Interviewer: The target is a bacterial DUF6504 domain-containing protein: MITEIDEPIKVGAVFGADCIGGKKIKPVWFAWKGRQYRIKEVTYTWTNKEGRAVIYYFSVTDSQNLYEIAYNTETMVWRLMAVEVEG

The starting nanobody, numbered sequentially along its chain, is: QVQLQESGGGLVQPGGSLRLSCAASGFDFGILNMSWVRQAPGEGREWVSRIILLLGRIYYADSVKGRFTIARDNVKNTLYLLMDSLKSDDTAVYYCARSPGLLIGKTGGEYWGQGTQVTVSS

Predicted starting complex, target first:
């Protein structure tokens, strides 16, 4: 089941050169609804614009579920966009 | 360069069957989400079927459940839509799409084929 969430979240990320997908940011965990999720793998990255804001998108997995998280480079806010779970 | 080419559409009578194909190139076929989307004349685009390749999960719109089957061939880099028990309201242009995101049309990064016409008419 794919569920649209679109909620702000807290994200732990590593910054630096050569993080992932040519970006200087690699998310390593996020927190949502009082629970922390460790990111086992960033499976894909892409970029889009919302108005003038550049948004970094990350497809991430904990090996059971797929999560789509986004970083707004203008506001520095992370959002959980969607979740894909079996069922 | 990402390329998607649909084929296999045509004219068919109600109750008939068709197999649509989407030949894909220019990306890793095994790690991205792929979908079939259709657009009837005068209507918006309607999601039909989706495969989440990383987790091996398949989804269908309620309007096509039990009649349509999505499948893929990783050797040929080809996505299929097997359509059985076709009805007149299945008449549409059918598009193959590759999307990095789960929410088609909302987060960008999509690539679309040119479409293939399916016409179900007696």
């Amino acid at each position: 089941m794919i569920t649209e969430i679109d909620e702000p979240i807290k994200v732990g990320a590593v910054f630096g050169a050569d993080c992932i997908g040519g970006k200087k940011i690699k998310p390593v965990w996020f927190a949502w609804k009082g629970r922390q999720y460790r990111i086992k793998e960033v499976t894909y990255t892409w970029t889009n614009k919302e108005g003038r804001a550049v948004i970094y998108y990350f497809s991430v997995t904990d090996s059971q579920n797929l999560y789509e998280i986004a970083y707004n480079t203008e506001t520095m806010v992370w959002r959980l966009m969607a979740v894909e779970v079996e069922g | 360069q990402v390329q998607l080419q649909e084929s296999g559409g045509g004219l068919v009578q109600p109750g008939g069957s068709l197999r649509l194909s989407c030949a894909a190139s220019g990306f890793d076929f095994g790690i991205l989400n792929m979908s079939w989307v259709r657009q009837a004349p005068g209507e918006g685009r309607e999601w039909v079927s989706r495969i989440i390749l990383l987790l091996g999960r398949i989804y269908y719109a309620d309007s096509v459940k039990g009649r349509f089957t999505i499948a893929r061939d990783n050797v040929k880099n080809t996505l299929y839509l097997l359509m059985d028990s076709l009805k007149s309201d299945d008449t549409a242009v059918y598009y193959c799409a590759r999307s990095p995101g789960l929410l088609i049309g909302k987060t960008g990064g999509e690539y679309w084929g040119q479409g293939t016409q399916v016409t179900v008419s007696s």

Designer: All structures and outcomes here are computed predictions, untested by experiment.

Interviewer: What happens with Gly101→Lys/Lys106→Ala in the binder's CDR3?

Designer: Gly101 grazes target Trp46 and Glu68, while Lys106 forms a salt bridge with target Glu4. The modelled interface deteriorates sharply, and the binder cannot be placed reliably. Crowding at 101 or losing the charge pair could be responsible.

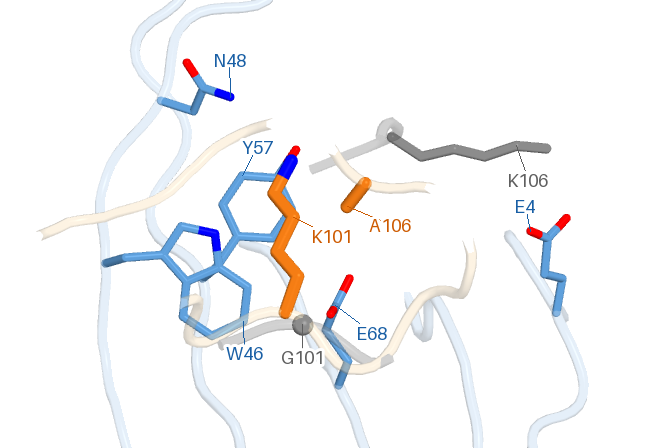
Gly101→Lys/Lys106→Ala, with old side chains gray, new ones orange, and target residues including Glu4, Trp46 and Glu68 blue. Throughout, dashed lines are the polar contacts of just the one model drawn; the text goes by what most predictions agree on, which may be fewer bonds.

Interviewer: And Tyr59→Pro/Leu103→Trp?

Designer: Tyr59, in CDR2, hydrogen-bonds to target Met1, Glu84 and Val85; Leu103, in CDR3, rests against target Glu4 and Ala82. The modelled interface holds about level, so the starting sequence remains the working design. Proline loses those hydrogen bonds, but Trp103 reaches target Asp6 and bonds through its backbone to Glu68, perhaps compensating.

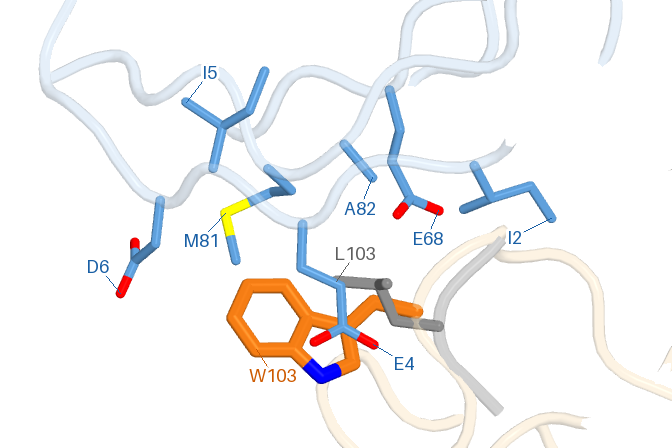
Leu103→Trp with target Glu4, Asp6 and Glu68.

Interviewer: What about Pro100→Trp/Thr107→Tyr in CDR3?

Designer: Pro100 lies against target Tyr44 and Trp46, and Thr107 against target Trp46 and Tyr57. Here the modelled interface deteriorates, leaving no dependable arrangement. Two added rings may overcrowd this aromatic surface.

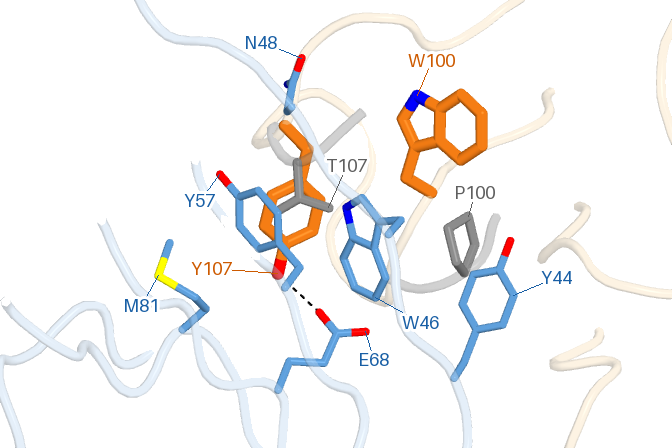
Pro100→Trp/Thr107→Tyr with target Tyr44, Trp46 and Tyr57.

Interviewer: And Pro100→Lys/Thr107→Ser?

Designer: Starting from those same aromatic contacts, the modelled interface is essentially unchanged, and neither substitution is kept. Both new residues retain their partners, and Ser107 adds hydrogen bonds to target Asn48 and Glu68. The contacts don't explain why this brings no gain.

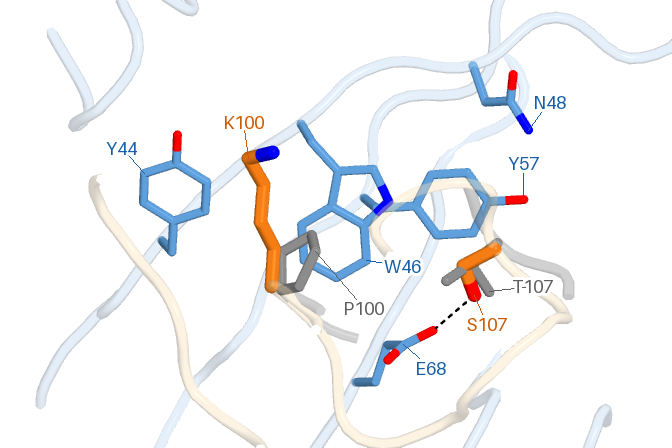
Pro100→Lys/Thr107→Ser with target Tyr44, Trp46, Asn48 and Glu68.

Interviewer: How does Arg57→Phe/Leu103→Tyr fare?

Designer: Arg57, in CDR2, forms salt bridges with target Glu84 and Glu86; Leu103 touches target Glu4 and Ala82. The modelled interface deteriorates. The binder's placement becomes uncertain, plausibly because phenylalanine cannot pair with the acids, though tyrosine may contribute.

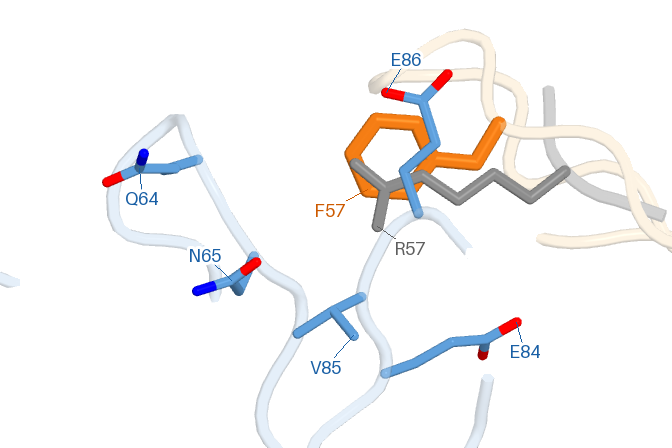
Arg57→Phe with target Gln64, Glu84 and Glu86.

Interviewer: What about Leu103→Lys alone?

Designer: This replaces the leucine beside target Glu4 and Ala82, and the modelled interface deteriorates. No trustworthy contacts emerge. Despite the nearby glutamate, the site may be too sheltered for a charge that needs water around it.

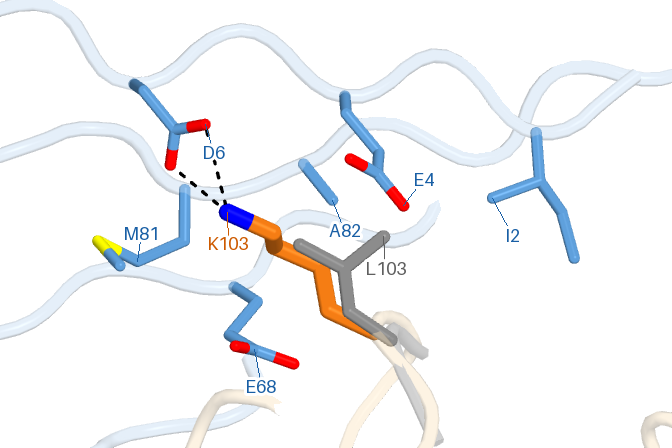
Leu103→Lys with target Glu4 and Ala82.

Interviewer: And Ile52→Leu/Leu102→Tyr?

Designer: Ile52, in CDR2, meets target Ile2 and Glu84. Leu102, in CDR3, nestles among target Ile2, Leu66, Ala82, Val83 and Glu84. With this pair the modelled interface deteriorates, and the binder has no clear position. Tyrosine may fit that largely nonpolar patch poorly, although altered branching at 52 could also matter.

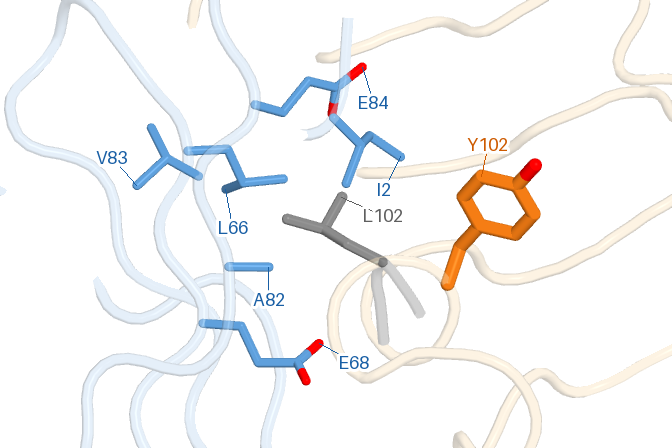
Leu102→Tyr with target Ile2, Leu66, Ala82 and Val83.

Interviewer: What does Leu53→Val/Thr107→Asn do?

Designer: Leu53, in CDR2, has no lasting target contact. Thr107 touches target Trp46 and Tyr57, with a backbone hydrogen bond to the former. The modelled interface improves, making this variant the working design. Asn107 keeps the backbone bond and adds hydrogen bonds to target Tyr57 and Glu68. Its amide, both donor and acceptor, probably suits these partners, but Val53 could help indirectly.

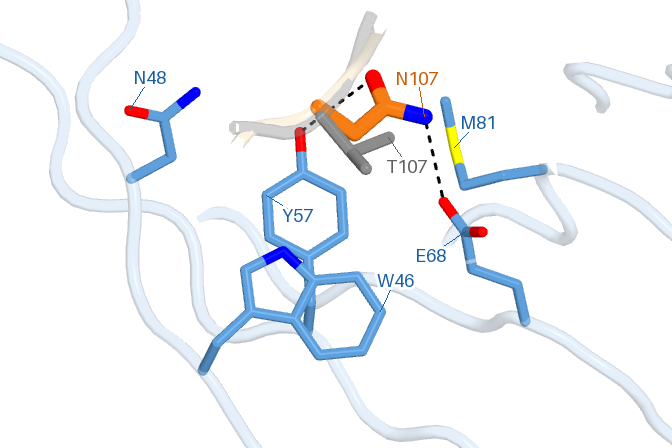
Thr107→Asn with target Trp46, Tyr57 and Glu68.

Interviewer: And Leu54→Ser/Arg57→Glu in CDR2?

Designer: Leu54 contacts target Thr43 and Thr61, while Arg57 pairs with target Glu84 and Glu86. Against the new working design, the modelled interface deteriorates. No reliable placement results; repulsion between glutamates is a likely cause, possibly alongside lost leucine packing.

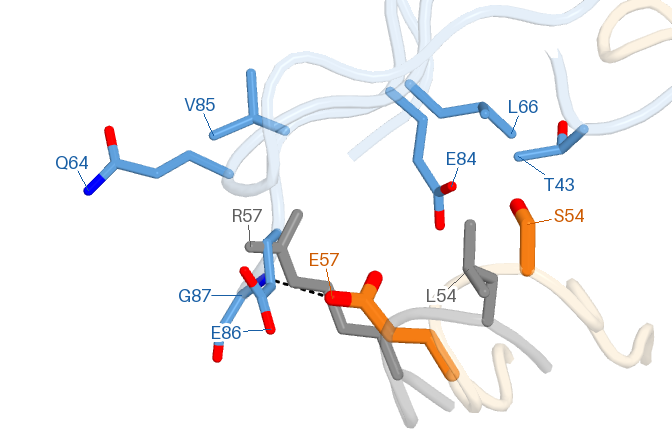
Leu54→Ser/Arg57→Glu with target Thr43, Glu84 and Glu86.

Interviewer: What about Pro100→Gly?

Designer: Proline sits against target Tyr44 and Trp46. The modelled interface improves with glycine, which joins the working design. Those ring contacts give way to a backbone hydrogen bond with target Ser59, while binder Asn107 gains one with target Asn48. Glycine is flexible and has the backbone NH that proline lacks, which may let the loop settle closer.

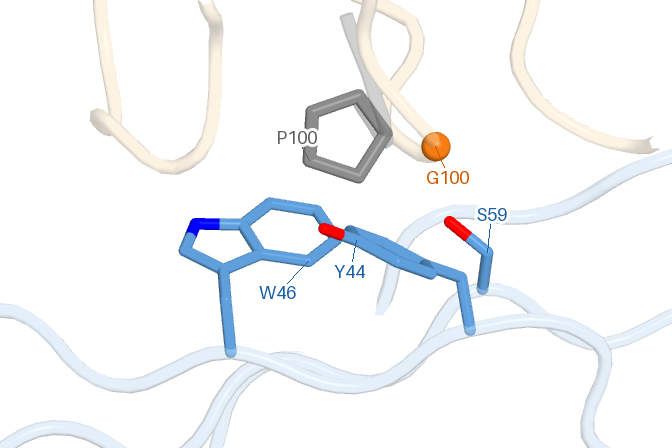
Pro100→Gly with target Tyr44, Trp46 and Ser59.

Interviewer: How about Leu55→Gly/Asn107→His?

Designer: Leu55, in CDR2, lies along target Gln64, Asn65 and Leu66; Asn107 hydrogen-bonds to target Glu68. The modelled interface deteriorates. Gly55 makes no consistent contact, and His107 loses the Glu68 bond despite engaging target Tyr57 and Met81. Either loss could explain it.

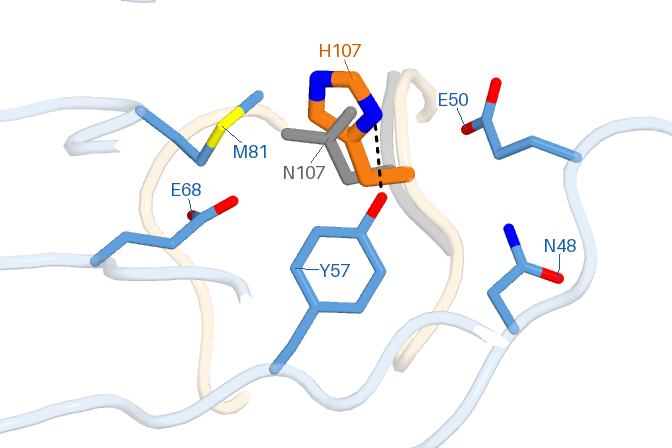
Asn107→His with target Tyr57, Glu68 and Met81.

Interviewer: And Phe29→Ser/Leu55→Lys?

Designer: Phe29, in CDR1, has no regular target partner, and Leu55 touches the target's Gln64 to Leu66 stretch. This time the modelled interface improves, and both substitutions enter the working design. Lys55 stays against target Leu66 and hydrogen-bonds to the backbone of Ser63 and Gln64, so a long carbon chain tipped with an amine seems to suit that loop. Ser29 only brushes target Tyr44, but its contribution cannot be separated.

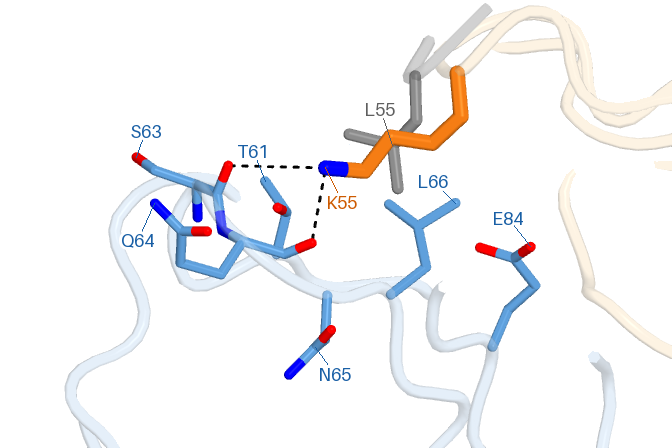
Leu55→Lys with target Ser63, Gln64 and Leu66.

Interviewer: What happens with Leu54→Tyr/Gly100→Tyr?

Designer: Leu54 now just skims target Leu66, and Gly100 has its backbone bond to target Ser59. The modelled interface deteriorates greatly. Tyr54 hydrogen-bonds to target Thr61 and Tyr100 meets target Tyr44 and Trp46, but the Ser59 bond disappears and binder Leu102 loses target Tyr67 and Val83. The rings may prop CDR3 away from its seat.

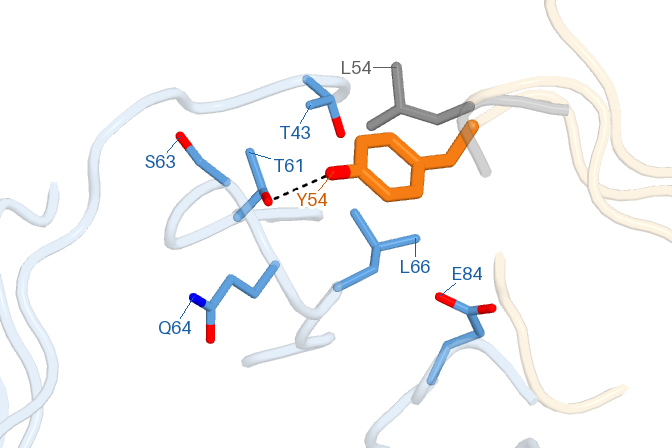
Leu54→Tyr with target Thr61 and Leu66.

Interviewer: And Asn107→Gly/Tyr111→Phe in CDR3?

Designer: The Asn107 side chain engages target Tyr57 and Glu68, whereas Tyr111 hardly reaches target Tyr44. The modelled interface deteriorates. Phe111 remains marginal, and Gly107 keeps only the backbone bonds to target Trp46 and Asn48, suggesting that the asparagine side chain itself matters.

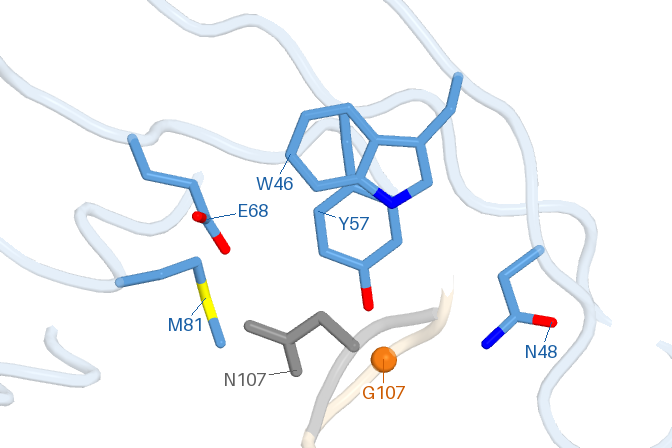
Asn107→Gly with target Trp46, Asn48, Tyr57 and Glu68.

Interviewer: What about Leu32→Thr/Leu103→Phe?

Designer: Leu32, in CDR1, now leans on target Leu66, and Leu103 on target Glu4 and Ala82. In this variant the modelled interface deteriorates. Phe103 keeps those partners and adds target Ile2, but Thr32 makes only glancing contacts and binder Leu102 loses target Tyr67. Looser nonpolar packing may be the cause.

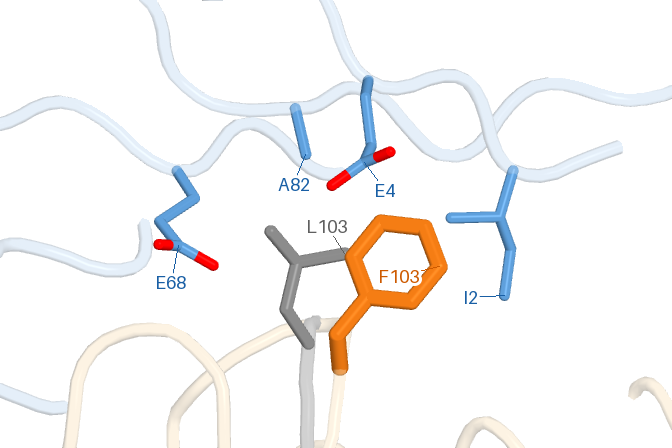
Leu103→Phe with target Ile2, Glu4 and Ala82.

Interviewer: And Arg57→Thr/Leu103→Thr?

Designer: Arg57 still bridges target Glu84 and Glu86, with Leu103 against target Glu4 and Ala82. The modelled interface deteriorates. Both threonines scarcely reach the target and the salt bridges vanish, so lost length and charge probably both count.

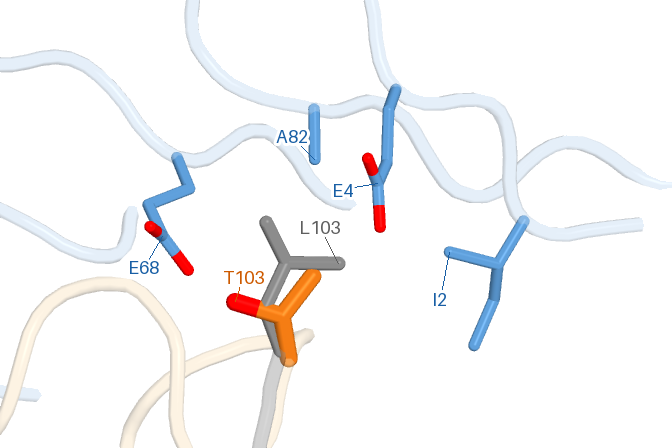
Leu103→Thr with target Glu4, Glu68 and Ala82.

Interviewer: Which design comes out best overall?

Designer: The one carrying Phe29→Ser/Leu53→Val/Leu55→Lys/Pro100→Gly/Thr107→Asn, whose modelled interface improves greatly over the start and is predicted with confidence: QVQLQESGGGLVQPGGSLRLSCAASGFDSGILNMSWVRQAPGEGREWVSRIIVLKGRIYYADSVKGRFTIARDNVKNTLYLLMDSLKSDDTAVYYCARSGGLLIGKNGGEYWGQGTQVTVSS

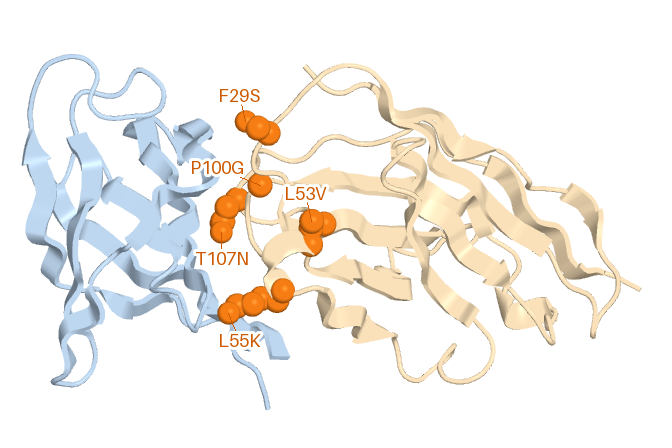
The whole final complex, with the target pale blue, the binder pale orange and side chains that differ from the start as orange spheres.

Interviewer: So what does this target want from a binder?

Designer: The predictions favor a CDR3 lying close against the target's strands. That means glycine at binder position 100, bonding to target Ser59, and leucines at 102 and 103 covering the patch around target Leu66 and Ala82. They also favor asparagine at 107, whose side chain meets target Tyr57 and Glu68.

Around that core, they favor long, positively charged binder residues with specific partners: Arg57 for target Glu84 and Glu86, Lys106 for target Glu4, and Lys55 for the target backbone at Ser63 and Gln64. Binder Leu32 and Ile52 add nonpolar packing.

They disfavor lysine at 103, and variants that remove Arg57, put aromatic rings at 100 or 102, or strip the side chain from 55 or 107. Only Pro100→Gly and Leu103→Lys are isolated substitutions, so the other preferences are inferred from pairs and contacts.